The binder covered a largely helical surface of a sigma24-like protein, a specialized RNA polymerase sigma subunit from Pseudomonadota. There, leucines, alanines, threonines and a tryptophan formed a mostly nonpolar patch with a charged rim.

Target sequence: MAEDLTQLLRRSARGEPGADQALWSAVHEQLRAMARQRLAGESSPQCDPTELVHEAFLKLDSLALTPKNRSHFLALAARAMRQVLIDQARSRRRDKRGGGQAPLTLLTRDLSDSAAQPVDVLDIEQALTELEALDARKARAIELSYFGGLTDEEAAEVLEVSTATLKRDLRTARAWLATALT

Starting minibinder: MSRKEKLQEYASKQVPELIKRLKAQGFDEEKTKFQALKGTRDNFKEQGGSPEETKTVMQLAFKAVMKRFDQ

Co-folded model of the target and the binder:
């Protein structure tokens, strides 16, 4: 199926045969790719990317959304993935009293200028929340790029800024996060 | 002079000075921003800054970086 996501969304809304399956398949592939990228390099795998995607699907479905284009849909997926990872990390923290449960970690490539290394998801979330209090647009830029895998052009469209502004926002945000996570 | 004013004076002086030095060393923009933020924070910690004040200094340093690069 070589149909773009916006067309799939419209066909699904009209109830056309096969459109729902094609839509969910396309969404599943996008979310799984994001999860693989962020969980790559775990020496002790903690989450299955497919299971994370399933939980993100549940959040997207409960939102009853009608996204208009691929960029908008991927932005919603970025938010859902962020929340699933936070929920998983909090659940693991509560279970640490049961023995050797390690924190959920993500690779910091594309999140900061520092070398890619595993960092506790809850530390990432705290740093991103602090950035949001200082500059909400820069925090949203990181969410779209890191968790959603949006291109600079797609993220700029979502945030209604120029691509040049989006690139500057990401550079400054990554510098903040690199400092906050050391 | 209030403590907040001292922290603001520190960050507003340190960040531009570090950025100038780092650019002269040939660092690209993203590395310059990172090293200016980290250097301002770490120098303050080495001077005996409390964790709470160090967090404030880092936030002030971020605003100073935005003035130099994101205006």
């Amino acid at each position: 199926m070589a149909e773009d996501l916006t067309q799939l969304l419209r066909r699904s809304a009209r109830g056309e045969p096969g459109a729902d399956q094609a839509l969910w398949s396309a969404v599943h592939e996008q979310l799984r790719a994001m999860a693989r990228q962020r969980l790559a390099g775990e020496s002790s795998p903690q989450c299955d990317p497919t299971e994370l995607v399933h939980e993100a699907f549940l959040k997207l479905d409960s939102l009853a959304l009608t996204p208009k284009n691929r960029s908008h849909f991927l932005a919603l997926a970025a938010r859902a993935m962020r929340q699933v990872l936070i929920d998983q990390a909090r659940s693991r923290r509560r279970d640490k009293r049961g023995g050797g449960q390690a924190p959920l970690t993500l690779l910091t490539r594309d999140l900061s200028d520092s070398a890619a290394q595993p960092v506790d998801v809850l530390d990432i979330e705290q740093a991103l929340t602090e950035l949001e209090a200082l500059d909400a647009r820069k925090a949203r830029a990181i969410e779209l790029s890191y968790f959603g895998g949006l291109t600079d052009e797609e993220a700029a469209e979502v945030l209604e800024v120029s691509t040049a502004t989006l690139k500057r926002d990401l550079r400054t945000a990554r510098a903040w996060l690199a400092t906050a996570l050391t | 002079m209030s403590r907040k004013e001292k922290l603001q004076e520190y960050a507003s002086k340190q960040v531009p000075e570090l950025i100038k030095r780092l650019k002269a060393q040939g660092f690209d923009e993203e590395k310059t921003k990172f090293q200016a933020l980290k250097g301002t924070r770490d120098n303050f910690k080495e001077q005996g800054g409390s964790p709470e004040e160090t967090k404030t200094v880092m936030q002030l340093a971020f605003k100073a970086v935005m003035k130099r690069f994101d205006q």

Structures and binding effects alike were computed with a model, not measured. The 71-residue binder met the target mainly through its second and third helices. Below, residues numbered above 100 are the target's, and all others are the binder's.

The first variant was Lys31→Arg/Lys33→Asn/Phe34→Asn/Phe62→Glu. Lys31 had grazed Asp113, Lys33 had hydrogen-bonded to Thr172, Phe34 had covered Ala175, Ala178 and Thr179, and Phe62 had rested on Leu131, Leu134, Thr172 and Trp176. It came out far behind the start in the prediction, with no reliable placement. Putting polar groups where both rings had met nonpolar surface was probably costly.

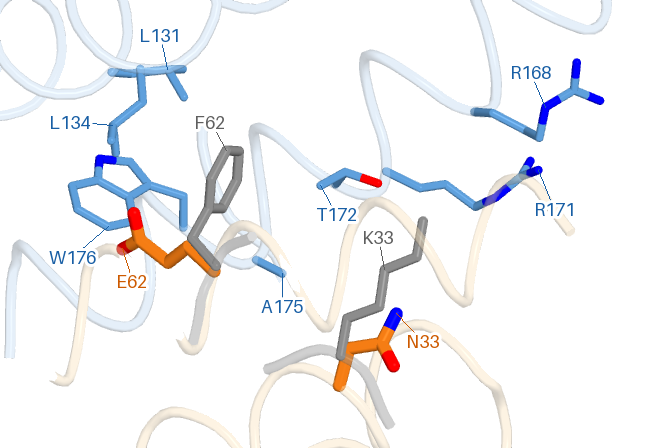
Phe62→Glu and Lys33→Asn are overlaid on the earlier pose near Leu134, Thr172 and Trp176, with old side chains gray, new ones orange and target residues blue. Dashes in these pictures mark polar contacts in a single prediction; the text goes by what most predictions agree on, which may be fewer bonds.

Phe34→Val/Met66→Val replaced the ring over Ala175 and a third-helix methionine lying against Lys138. This pair came out far ahead in the prediction and became the running best. Val34 touched Asp113 and Ala175, while Val66 only brushed Lys138 and Thr172. Lys38 now reached Thr179, and Phe62 reached Asp135. Smaller side chains may have let the helices settle better, though neither replacement was tested alone.

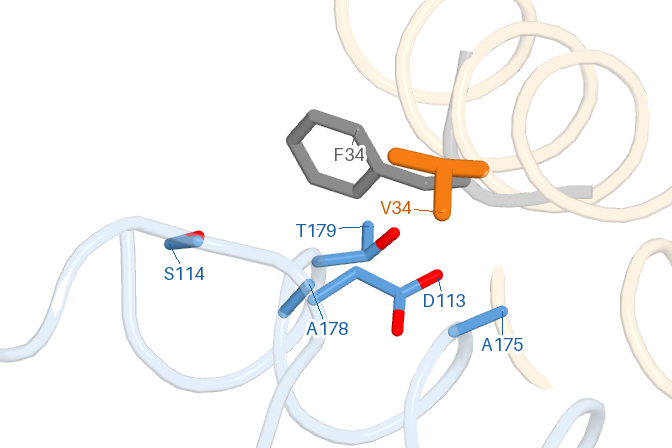
Phe34→Val appears with Asp113, Ala175, Ala178 and Thr179.

Lys33→Arg/Phe62→Gly altered Thr172's hydrogen-bond partner and the ring spanning Leu131, Leu134 and Trp176. The prediction put it far behind the running best, and no dependable pose emerged. Arginine kept the charge, so the likelier cause was glycine, which leaves a cavity and weakens helices.

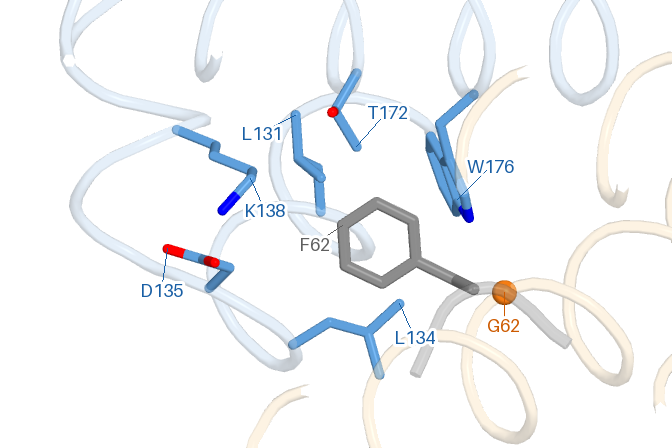
Phe62→Gly appears with Leu131, Leu134 and Trp176.

Next came Gln25→Glu/Lys33→Gln/Leu37→Met/Met58→Lys. Gln25 had no lasting target contact, Lys33 lay near the like-charged Arg171, Leu37 touched Ala175 and Thr179, and Met58 touched Trp176, Thr179 and Ala180. Coming out ahead in the prediction, this variant became the running best. Glu25 stayed off the target, Gln33 kept the Thr172 bond without the repulsion, and Met37 extended to Trp176. Lys58 lay along Trp176 and Thr179 and took over Lys55's salt bridge to Glu130, while Gln59 gained a hydrogen bond there. Better charge matching and fuller packing may both have helped.

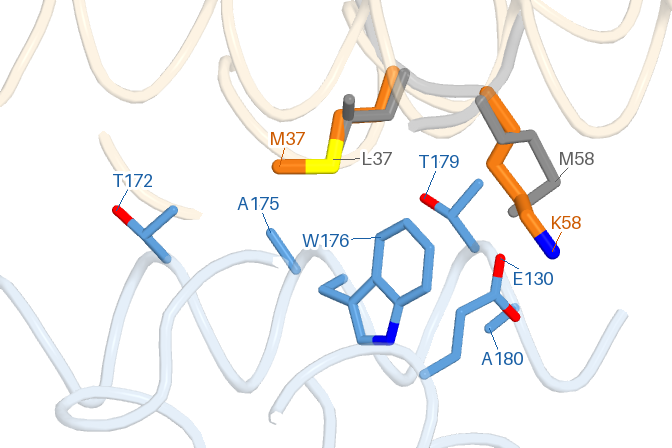
Met58→Lys and Leu37→Met appear with Glu130, Trp176 and Thr179.

In Lys6→Glu/Glu29→Asp/Gln59→Lys/Val66→Gln, Lys6 had been away from the interface, Glu29 had paired with Arg171, Gln59 had contacted Glu130, Leu134 and Trp176, and Val66 had skimmed the rim. The variant came out about level in the prediction and was not kept. Asp29 lost the salt bridge and Lys59 the Glu130 bond, while Gln66 hydrogen-bonded to Asp135. These exposed interactions either mattered little or offset one another.

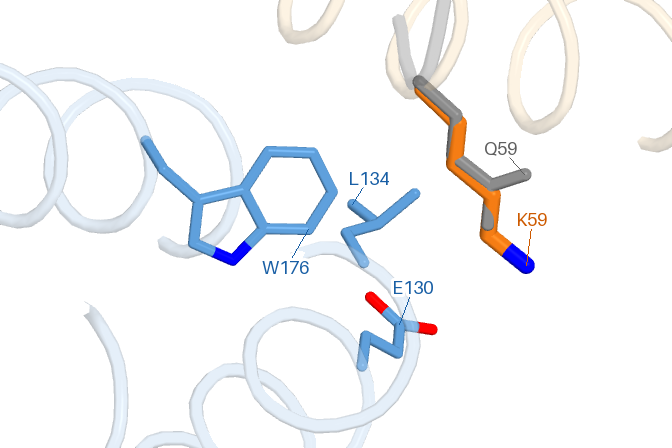
Gln59→Lys appears with Glu130, Leu134 and Trp176.

Met37→Thr/Asp70→Gln changed the methionine on Ala175, Trp176 and Thr179, and a loop aspartate that paired with Lys138 near the acidic Asp135 and Asp169. It fell far behind in the prediction, without a trustworthy pose. Threonine was probably too short to fill the methionine's place, but the loss of Asp70's charge could also have counted.

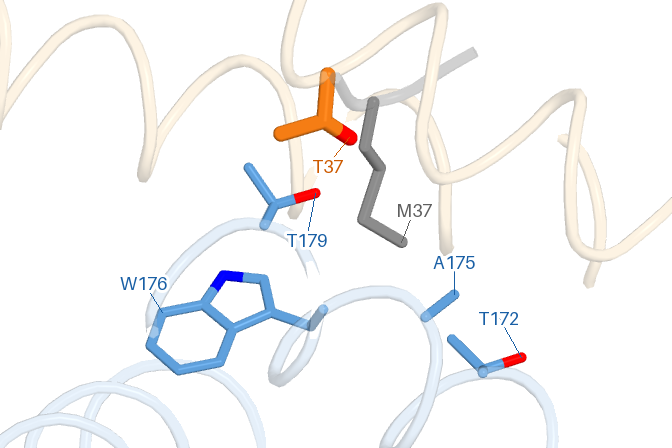
Met37→Thr appears with Ala175, Trp176 and Thr179.

Glu29→Asp/Val34→Phe shortened Arg171's partner and restored the ring where valine had touched Ala175 and Ala178. In the prediction it was neither ahead nor behind, and the running best stood. Asp29 scarcely reached Arg171, and Phe34 regained Thr179 as Lys38 lost its contacts. Position 34 apparently accepted either nonpolar residue, cautioning against crediting Val34 alone for the earlier gain.

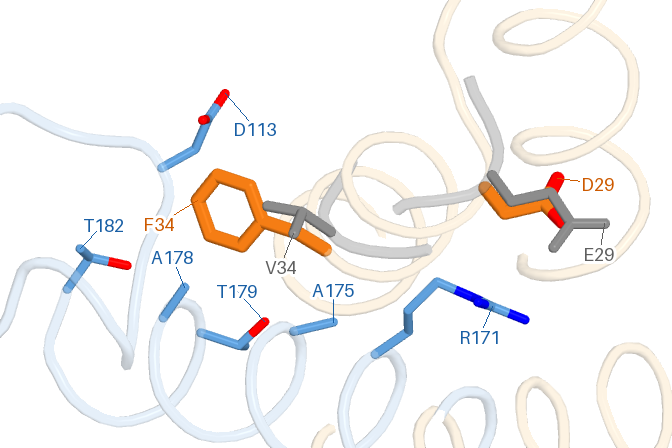
Val34→Phe and Glu29→Asp appear with Arg171, Ala175 and Thr179.

Ser12→Asp/Lys13→Glu/Lys20→Ala/Gln59→Val combined three first-helix positions lacking steady target contact with the glutamine bonded to Glu130. The prediction had it roughly even, so it was set aside. The first-helix residues stayed clear, and Val59 touched only Leu134. Once more, the hydrogen bond at position 59 seemed dispensable.

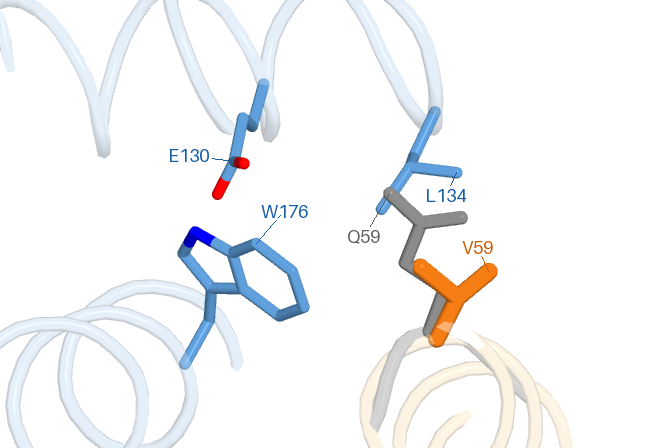
Gln59→Val appears with Glu130, Leu134 and Trp176.

Glu30→Arg/Gln59→Asn/Phe62→Gly/Asp70→His involved the salt bridges to Arg174 and Lys138, the Glu130 bond and the ring on the leucines. This combination landed far behind in the prediction and could not be placed with confidence. Losing the ring may have sufficed, and Arg30 would also have brought positive charge toward Arg171 and Arg174.

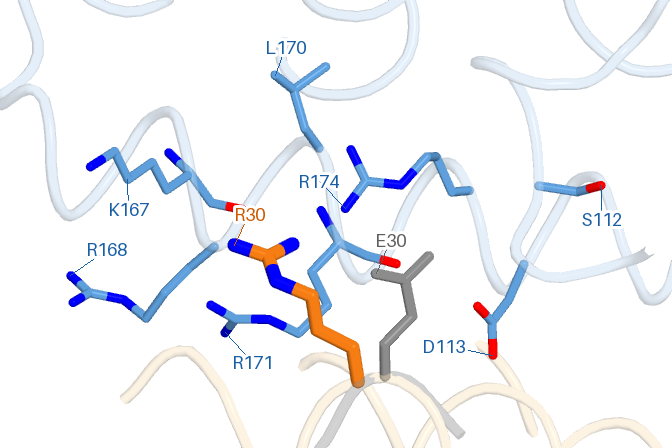
Glu30→Arg is overlaid on the earlier pose near Asp113, Arg171 and Arg174.

In Met37→Ser/Lys38→Tyr/Lys55→Tyr/Asp70→Gln, Met37 had touched Ala175, Trp176 and Thr179, Lys38 had lain on Thr179 and Thr182, Lys55 had grazed Glu130, and Asp70 had paired with Lys138. The prediction left it far behind, its pose uncertain. A small polar residue at 37 again accompanied Gln70, so lost packing and lost charge could not be separated.

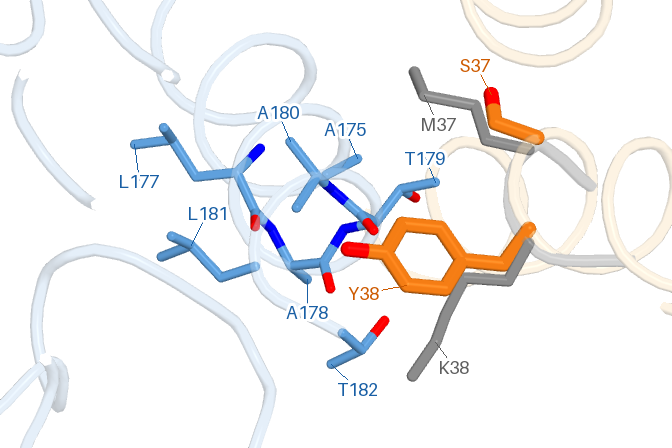
Lys38→Tyr and Met37→Ser are overlaid on the earlier pose near Ala175, Thr179 and Thr182.

Glu29→Gln/Lys63→Pro replaced Arg171's salt-bridge partner and a lysine hydrogen-bonded to the backbone of Leu134. It came out behind in the prediction. Gln29 still hydrogen-bonded to Arg171, but Pro63 made no lasting contact, and the Glu30–Arg174 and Gln59–Glu130 links vanished. Since variants with Asp29 had tolerated losing the salt bridge, proline straining the third helix was the likelier cause.

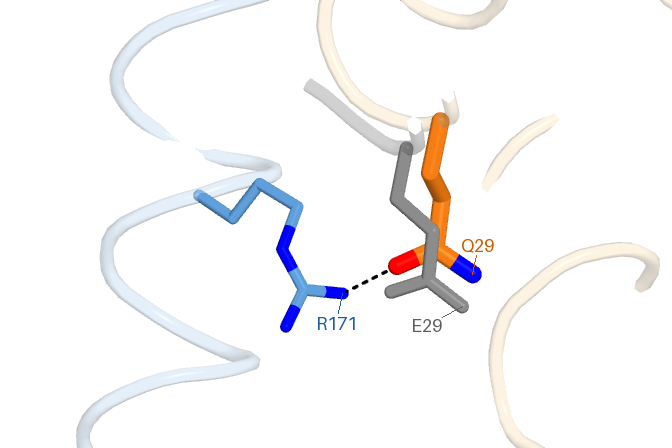
Glu29→Gln appears with Arg171.

Phe62→Val/Asp70→Glu shrank the side chain on Leu131, Leu134 and Trp176 and lengthened Lys138's partner. The pair finished far behind in the prediction, with no convincing pose. Both replacements kept their chemical class, suggesting that size mattered: valine could hardly span the ring's footprint, and glutamate may have misplaced the charge.

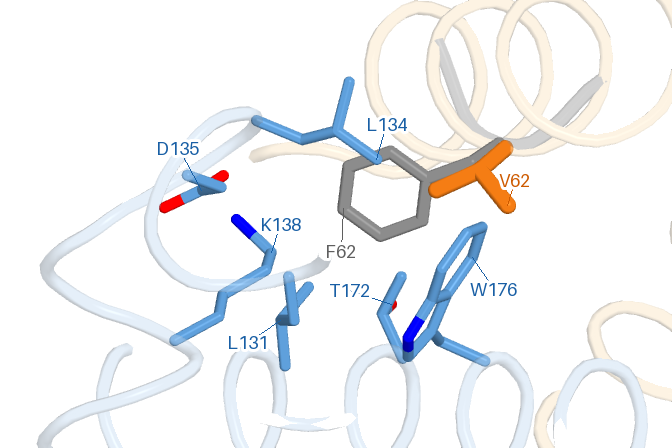
Phe62→Val is overlaid on the earlier pose near Leu131, Leu134 and Trp176.

Lys58→Trp/Gln59→Asn/Phe69→Pro/Asp70→Glu changed both of Glu130's polar partners, a phenylalanine grazing Arg168 and the aspartate at Lys138. In the prediction this variant trailed far behind. The binder shifted: Trp58 still lay on Trp176 and Thr179, Asn59 hydrogen-bonded to Trp176, and Glu70 merely brushed Arg168. The salt bridges to Glu130, Lys138 and Arg174 were gone, perhaps because the bulky tryptophan or the proline disturbed the third helix's seating.

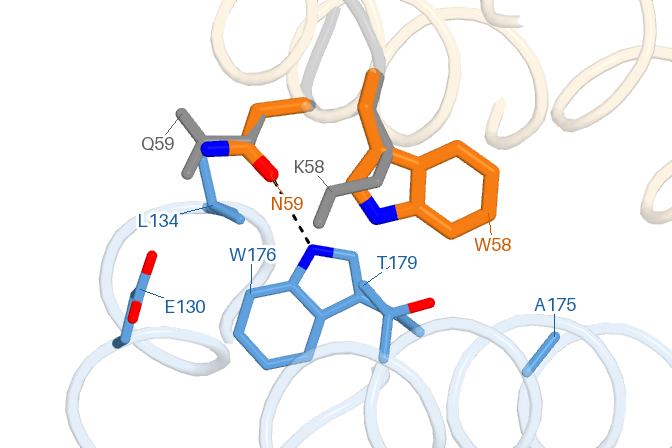
Lys58→Trp and Gln59→Asn appear near Glu130, Leu134 and Trp176, with the old binder overlaid on the new pose.

Glu29→Trp/Arg41→Ser replaced the glutamate at Arg171 and an arginine hydrogen-bonded to the Thr179 and Thr182 backbone. It came out far behind in the prediction. Neither new residue held a target contact, and the Glu30–Arg174 bridge disappeared too. Serine probably could not reach the carbonyls that arginine had capped at the end of the target's helix, although Trp29 may have shared the blame.

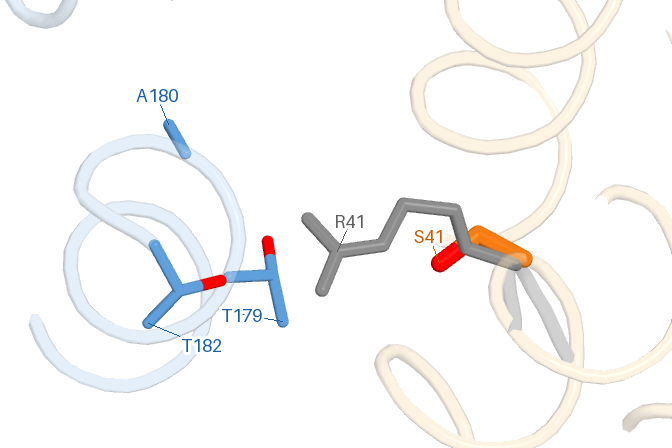
Arg41→Ser appears with Thr179, Ala180 and Thr182.

Glu30→Thr/Lys38→Glu/Lys58→His/Phe62→Ile altered the partners of Arg174 and Glu130, the lysine on Thr179 and Thr182, and the ring on the leucines. The prediction placed it far behind, with no credible pose. Isoleucine, though nonpolar, lacks the ring's breadth, and two salt bridges were probably forfeited as well.

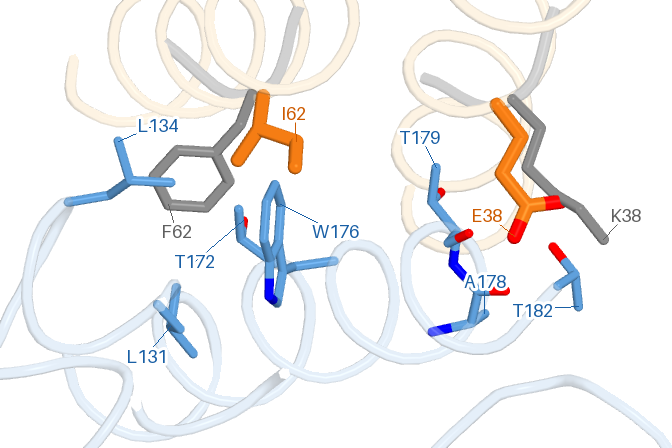
Phe62→Ile and Lys38→Glu are overlaid on the earlier pose near Leu134, Trp176 and Thr179.

The best design overall carried Gln25→Glu/Lys33→Gln/Phe34→Val/Leu37→Met/Met58→Lys/Met66→Val. It came out far ahead of the start in the prediction, with a confidently modelled interface.

Final sequence: MSRKEKLQEYASKQVPELIKRLKAEGFDEEKTQVQAMKGTRDNFKEQGGSPEETKTVKQLAFKAVVKRFDQ

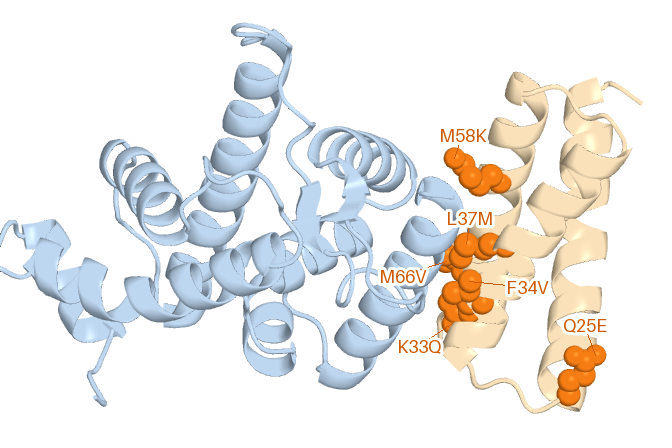
The final complex has the target in pale blue, the binder in pale orange and the side chains that differ from the start as orange spheres.

The predictions favored a nonpolar center: phenylalanine at binder position 62 across Leu131, Leu134 and Trp176, methionine at 37 over Ala175, Trp176 and Thr179, and valine or phenylalanine at 34. Around it they favored complementary polar groups: Glu30 facing Arg174, neutral Gln33 at Thr172, Arg41 at the end of the target's helix, Lys58 at Glu130 and Asp70 at Lys138. Positions 29, 59 and 66 and the tested first-helix sites accepted some variation. The predictions argued against shrinking residues 37, 41 or 62, replacing Glu30 or Asp70, and putting proline in the third helix, though each of these was tested only alongside other replacements.